# A minibinder against a DNA ligase OB-like domain-containing protein

The binder covers an exposed strand of its target, a DNA ligase OB-like domain-containing protein, along with the neighbouring loops and helices. This surface mixes open backbone with polar, charged and hydrophobic side chains.

Target: MTIKALDDGTSYTKAHAHDWEDPECTLKGECQIYIKIDGIRAIRNRSGGVWSRNSKPLPHLNHLNFKDAEIFRNSWNETSSILGSNAAPAVPLTQENVYELSDGAIDERLYLGRATNPSNENLHNLMLKMLKLGHEGLIVRCKDKKGRILWWKIVPYKYADVKVTGFKEGTNKNKGKCGSIATNYGSAGSMVADCLQDHGIEGDSNIREWLWKHRHELIGKIIQVRYREVTEAGKFRFPSLVRLRTDKSEESLD

Starting binder, 64 residues: DPEAEARRFIATDYPDIEILSIEANASDNPNIIFVVRARDADGRKATMFIYNSGEVIILPDGKL

In silico complex, binder last:
Amino acid sequence: MTIKALDDGTSYTKAHAHDWEDPECTLKGECQIYIKIDGIRAIRNRSGGVWSRNSKPLPHLNHLNFKDAEIFRNSWNETSSILGSNAAPAVPLTQENVYELSDGAIDERLYLGRATNPSNENLHNLMLKMLKLGHEGLIVRCKDKKGRILWWKIVPYKYADVKVTGFKEGTNKNKGKCGSIATNYGSAGSMVADCLQDHGIEGDSNIREWLWKHRHELIGKIIQVRYREVTEAGKFRFPSLVRLRTDKSEESLD
Amino acid sequence: DPEAEARRFIATDYPDIEILSIEANASDNPNIIFVVRARDADGRKATMFIYNSGEVIILPDGKL
Repeated sequence: MTIKALDDGTSYTKAHAHDWEDPECTLKGECQIYIKIDGIRAIRNRSGGVWSRNSKPLPHLNHLNFKDAEIFRNSWNETSSILGSNAAPAVPLTQENVYELSDGAIDERLYLGRATNPSNENLHNLMLKMLKLGHEGLIVRCKDKKGRILWWKIVPYKYADVKVTGFKEGTNKNKGKCGSIATNYGSAGSMVADCLQDHGIEGDSNIREWLWKHRHELIGKIIQVRYREVTEAGKFRFPSLVRLRTDKSEESLD
Repeated sequence: DPEAEARRFIATDYPDIEILSIEANASDNPNIIFVVRARDADGRKATMFIYNSGEVIILPDGKL
């Protein structure tokens, strides 16, 4: 899914999430690599007003020339403060703060390099280098087999320590084993390969069997999950079990 | 000659790249068969990594 819409139906391109640990997510062909700057996405609607992805008005941007951009000045915190305030900033935002994203193009100031058939490992390592420089990660612009331009975001996983509220039994090959682990923030249906390394359990089937066998003692305990983003409903998107947190009694949500 | 083949490959598939030097097996990563010092079309210095897999990565110097 590469197209999203504001509440008035104005459309914009959204990057696909890249998973460097999934071999099926490996990018093929010619790609351009860009810095993912940690700013605020702003889209001009059909009436000429500027809006966030959550369809909130951003009137301090109305005078600027763009259709779809990432807005950035100095930091996410400063940019967010300016755009979230009713008061005009002492120094107005200018075109210098506009990183244009219109028509599937990415602002040349963000250009980092290019690749042919980039490996997941090399993309991950480049992302880590961008994090050290204070950026959010990468945007990789590629063509698919049909020549369509696709955007891939390559950002670190987010982690949380959350309480187990229940379990669901798996289906098919996982019948009689753990299918998912319930939390107040969604259900984790995926298990990181080493999530039970401290218990000497290896292999997805063995992990799911162990979790199912011990499910009653795990309810109310803390687990670490990783996820890509939080939905509008406050749930984790695609959470995976990373490990048991037998050392913790309270949640930690960052 | 592997270097001559690398020069033809670059001239064919990356005609906008000016080669400054090519070093075979110059990386601790054995999958990188050539490290190419280069200039891109904008005259900026860049490093091109050619992998045994056919992966190519070209990064401007000084951005990383």

At the outset, the binder's fourth strand pairs with target residues R114 and T116, while its tail lies against target L112, K129 and M130. All structures and binding effects here are computational predictions, not experimental measurements. Each round alters the running best; changed residues belong to the binder, and the partners named for them belong to the target.

## Round 1: E55F

Binder E55, on strand 4, rests against target P118, S119 and N122, hydrogen bonding to N122 and to the side chain and backbone of S119. With E55F in place, the binder is predicted to underperform the running best by far. No reliable binding mode emerges. Phenylalanine cannot make those hydrogen bonds, a likely cause. E55 stays.

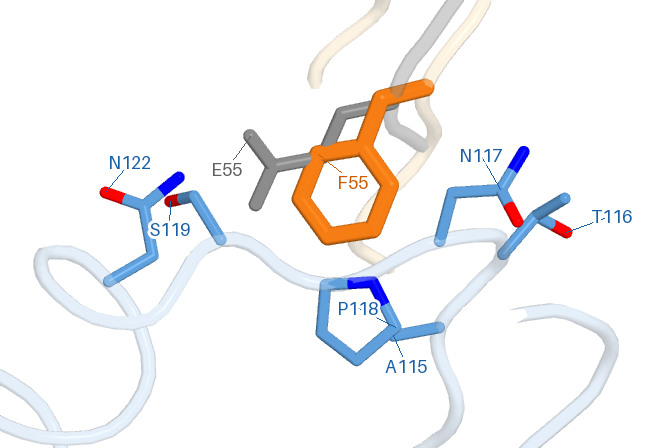
E55F overlaid on the earlier pose near target P118, S119 and N122, with the old side chain gray, the new one orange and target residues blue. Here and below, any dashes link polar atoms that lie close in one sampled model; only those that persist from model to model count as bonds in the text.

## Round 2: R44L

Binder R44, on strand 3, only grazes target Y111. Engineered into the running best, R44L greatly loosens predicted binding. The complex cannot be modelled with confidence. So light a contact does not explain the loss, though the positive charge may matter. R44 stays.

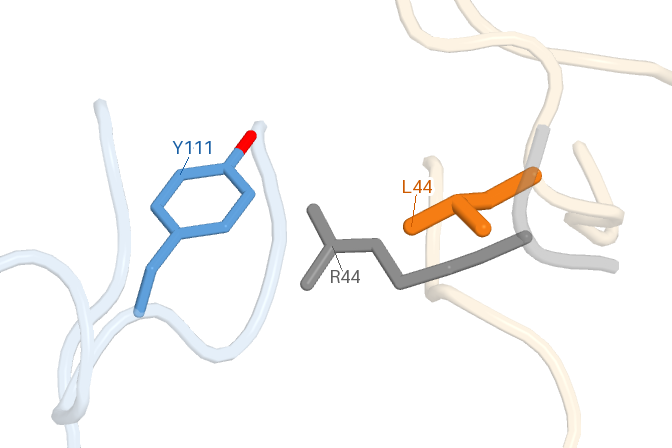
R44L beside target Y111.

## Round 3: V56T

Binder V56, on strand 4, pairs backbone to backbone with target T116. With V56T in place, predicted binding falls. The backbone bond survives, so the contacts leave the drop unexplained. Threonine has valine's shape, and its hydroxyl may be unwelcome here. V56 stays.

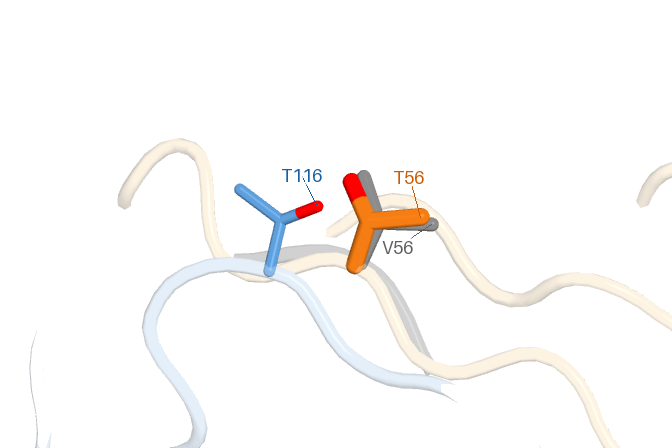
V56T beside target T116.

## Round 4: E55I

Isoleucine replaces the glutamate that hydrogen bonds to target S119 and N122. Applied to this binder, E55I is predicted to be detrimental to binding. The binder adopts a different pose, with I55 against target L133, suggesting that the polar bonds help set the original placement. The change is dropped.

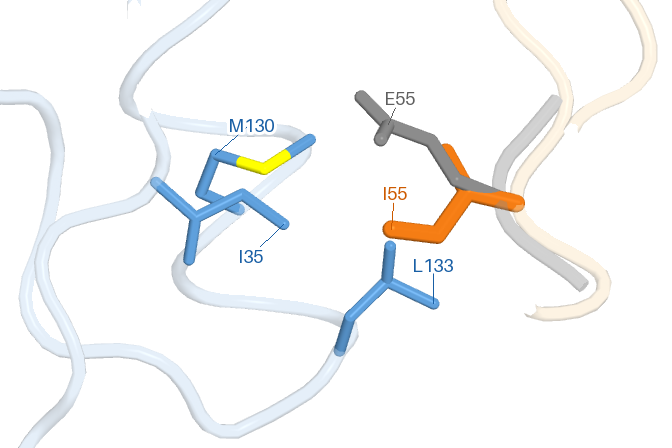
E55I near target I35, M130 and L133, with the old binder overlaid on the new pose.

## Round 5: V56M

Methionine takes the place of the valine whose backbone bonds to target T116. Assessed with V56M, the binder falls far below the running best in predicted binding. It finds no dependable pose. Together with the threonine result, this suggests a preference for a compact, nonpolar, branched side chain that supports the strand. V56 stays.

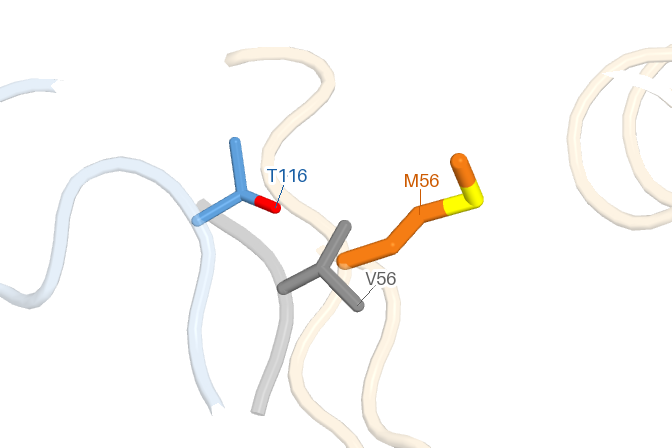
V56M overlaid on the earlier pose beside target T116.

## Round 6: L59H

Binder L59, on strand 4, leans on target L126. With L59H in place, the binder appears to match the running best in predicted binding. H59 trades that contact for a hydrogen bond to the backbone of L112. Binder R44 gains a salt bridge to E108, P60 meets Y111, and L64 moves from L112 and M130 to L126. Gains and losses plausibly cancel, and L59 stays.

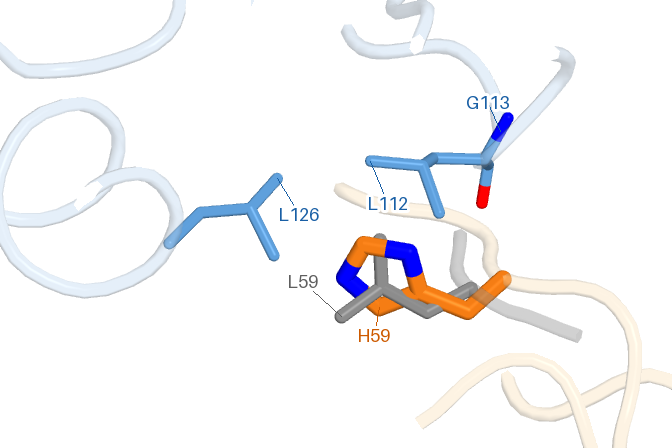
L59H among target L112, G113 and L126.

## Round 7: N31K

Binder N31 sits in a loop, without lasting contact with the target. Engineered into the running best, N31K tightens predicted binding. The longer, positive lysine forms a salt bridge with target E121, the probable source of the gain. N31K is carried forward.

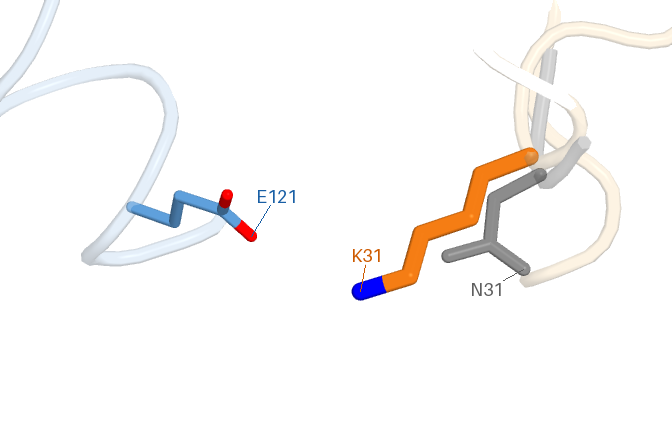
N31K beside target E121.

## Round 8: F49Y and I57M

Binder F49, on strand 3, has no persistent partner, while I57, on strand 4, now just brushes target R114, A115 and N122. With F49Y and I57M in place, predicted binding rises. Y49 remains out of steady contact, M57 settles against A115, and binder L64 lets go of L112. Flexible methionine may fit this surface better, but the pairing prevents crediting either change alone. Both are carried forward.

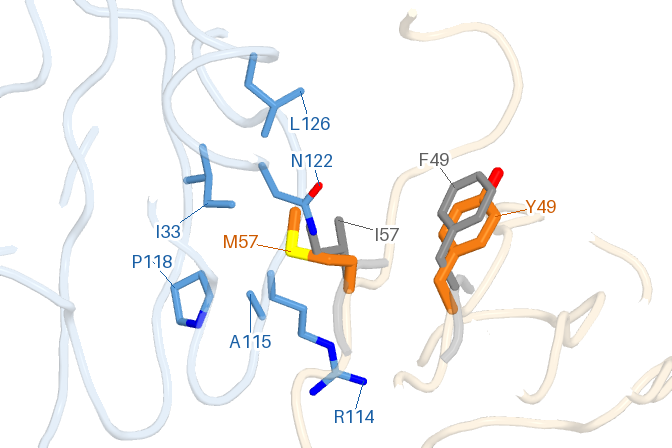
F49Y and I57M near target I33, R114, A115 and N122.

## Round 9: E55M

Binder E55 now touches target N117 as well, while still hydrogen bonding to S119 and N122. Applied to this binder, E55M is predicted to be highly detrimental to binding. No credible pose results. Methionine resembles glutamate in length and flexibility, so the missing carboxylate is the likely problem. E55 stays.

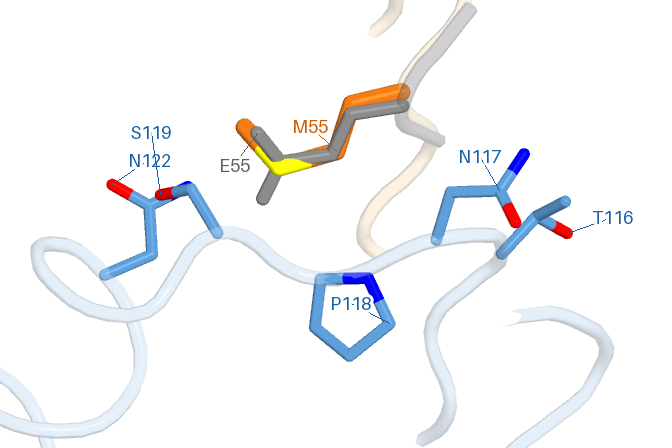
E55M near target N117, P118, S119 and N122.

## Round 10: K31R

Binder K31 forms a salt bridge with target E121. Assessed with K31R, the binder is predicted to perform like the running best. Arginine keeps the bridge, so either positive side chain seems to serve. K31 stays.

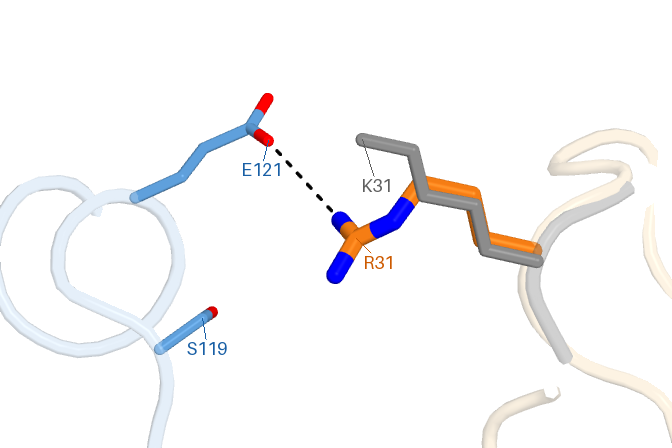
K31R near target S119 and E121.

## Round 11: P60V

Binder P60, on strand 4, lies against target Y111 and L112. With P60V in place, the binder is predicted to outbind the running best. Valine keeps those contacts and adds a backbone hydrogen bond with L112. Proline lacks an amide hydrogen, so replacing it probably lets the strand pairing extend. Binder R44 also gains a salt bridge to E108, while E55 loses touch with N117. P60V is carried forward.

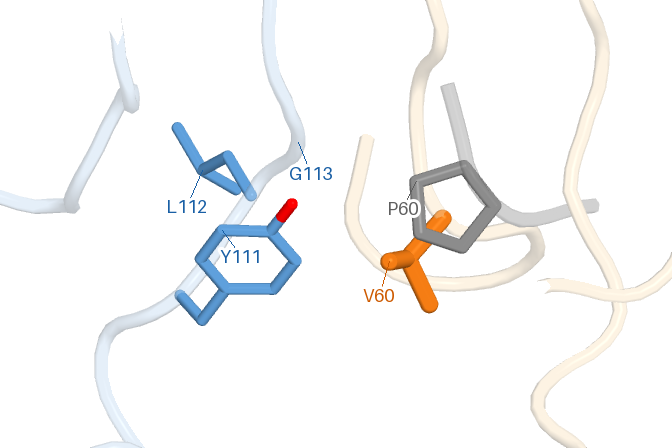
P60V beside target Y111, L112 and G113.

## Round 12: Y14I

Binder Y14, in a loop, hydrogen bonds to target T116. Engineered into the running best, Y14I preserves predicted binding. I14 loses the bond and only skims R114, while binder V56 now nestles against T116. The tyrosine's bond seems dispensable, or else the new packing offsets it. Y14 stays.

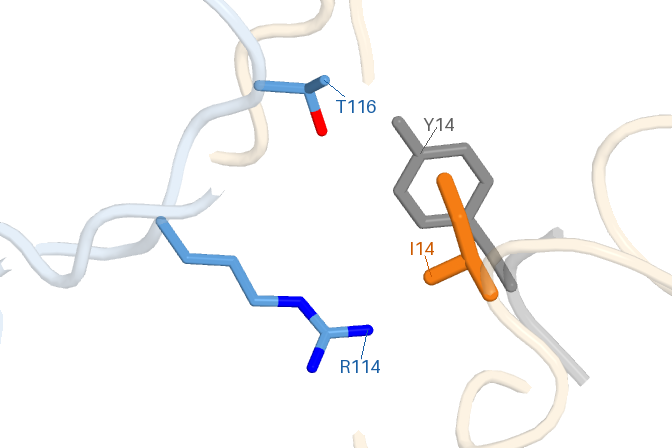
Y14I near target R114 and T116.

## Round 13: K31N

By now binder K31 makes only marginal contact with target E121, and K31N restores the starting residue. With K31N in place, predicted binding stays level. N31 again has no lasting partner. The lysine's earlier benefit seems to have faded as the interface changed. K31 stays.

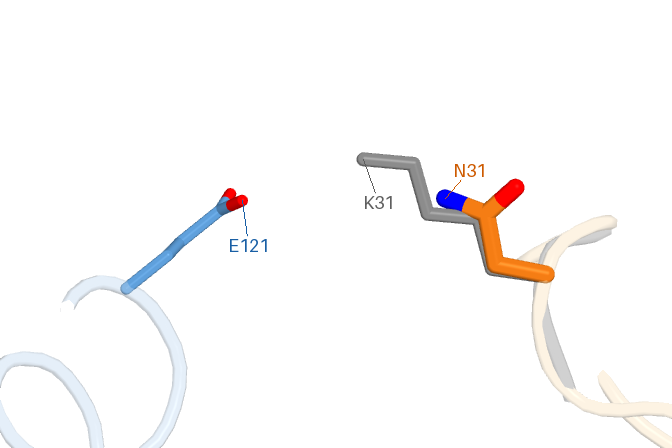
K31N beside target E121.

## Round 14: R44K

Binder R44 now forms a salt bridge with target E108 and rests on Y111. Applied to this binder, R44K is predicted to be neutral for binding. K44 scarcely reaches E108, and binder D40 gains a salt bridge with R114. Given leucine's poor showing, retaining a positive charge may matter more than the exact contact. R44 stays.

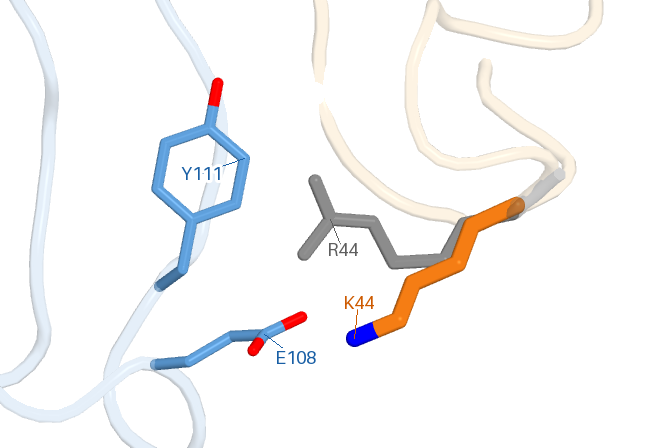
R44K near target E108 and Y111.

## Round 15: E55M and M57I

Binder E55 holds its hydrogen bonds to target S119 and N122, and M57 now lies against I33. Assessed with E55M and M57I, the binder is predicted to underperform the running best severely. M55 touches N117, P118, S119 and N122 without hydrogen bonding, I57 meets N122, and binder Y51 loses its packing there. E55M alone was already very damaging, so it is the likelier cause. Neither change is kept.

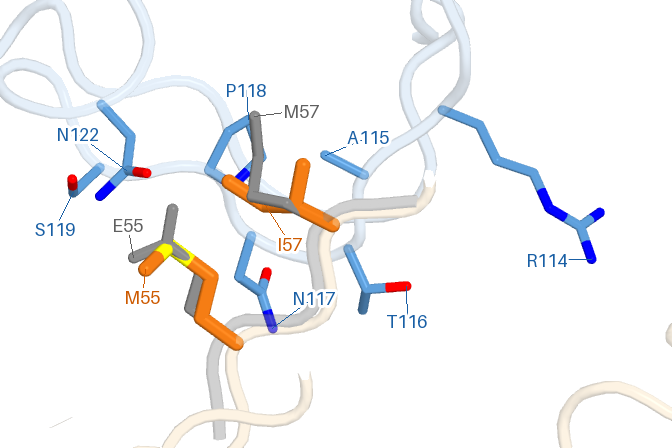
E55M and M57I along target R114 to S119 and N122.

## Round 16: R44W and L64F

Binder R44 engages target E108 and Y111, while L64, at the tip of the tail, rests on L126. With R44W and L64F in place, the binder appears to trail the running best by a wide margin in predicted binding. Neither aromatic residue finds a steady partner. The pose shifts, breaking hydrogen bonds from binder Y14 and V56 to T116 and from Y51 to N122. Lost charge or added bulk could be responsible, and the changes cannot be separated. Both are dropped.

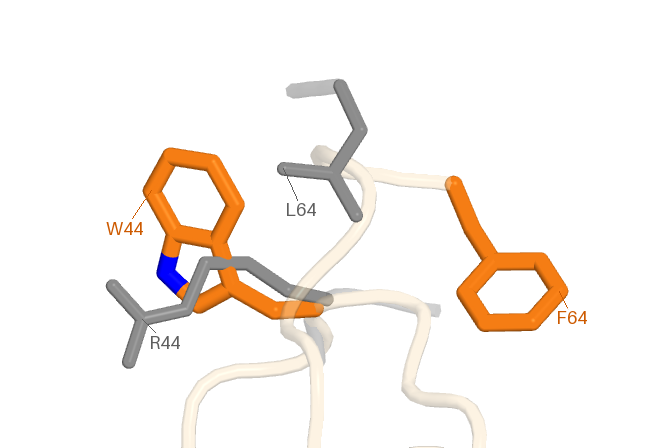
R44W and L64F with the old binder overlaid on the new pose and no target residue close enough to draw.

## Round 17: K63M and L64Q

In the binder's tail, K63 hydrogen bonds to the backbone of target R109 and Y111 and lies against L112, while L64 contacts L126. Engineered into the running best, K63M and L64Q preserve predicted binding. M63 keeps only the L112 contact, and Q64 lightly brushes L126, K129, M130 and L133. The tail's specific contacts seem to contribute little. Neither change is kept.

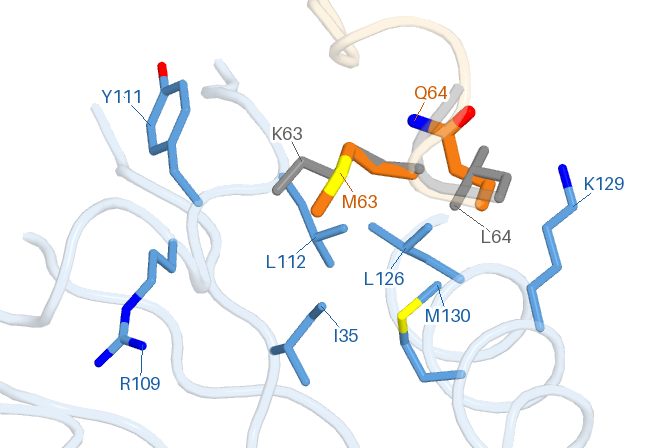
K63M and L64Q near target R109, Y111, L112 and L126.

## What this target wants from a binder

The best design overall comes from round 11 and carries N31K, F49Y, I57M and P60V. It is predicted to bind far better than the starting binder, with a confidently modelled interface.

Final binder: DPEAEARRFIATDYPDIEILSIEANASDNPKIIFVVRARDADGRKATMYIYNSGEVMILVDGKL

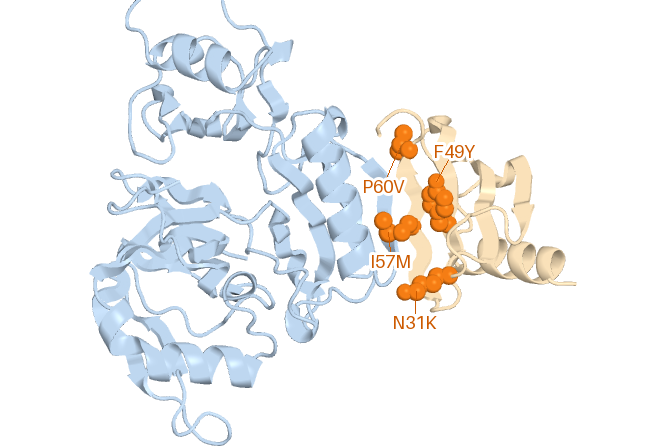
The final complex, with the target pale blue, the binder pale orange and side chains that differ from the start as orange spheres.

The predictions favor a binder strand that pairs with the target's backbone, through binder positions 56, 58 and 60 opposite target T116, R114 and L112. Valine suits position 56, and at 60 it offers both nonpolar contact and the amide hydrogen that proline lacks. Glutamate at 55 appears to anchor the strand to target S119 and N122. Position 44 favors arginine or lysine near target E108. Methionine at 57 and tyrosine at 49 are supported only as a pair.

The binder's periphery is more forgiving. A positive residue at 31 helps in one context and is dispensable in another, and positions 14, 59, 63 and 64 accept some substitutions. Binder D16 and Y51 engage target R114 and N122 but are untested. The predictions argue against nonpolar residues at 55, threonine or methionine at 56, leucine at 44, and the aromatic pair at 44 and 64.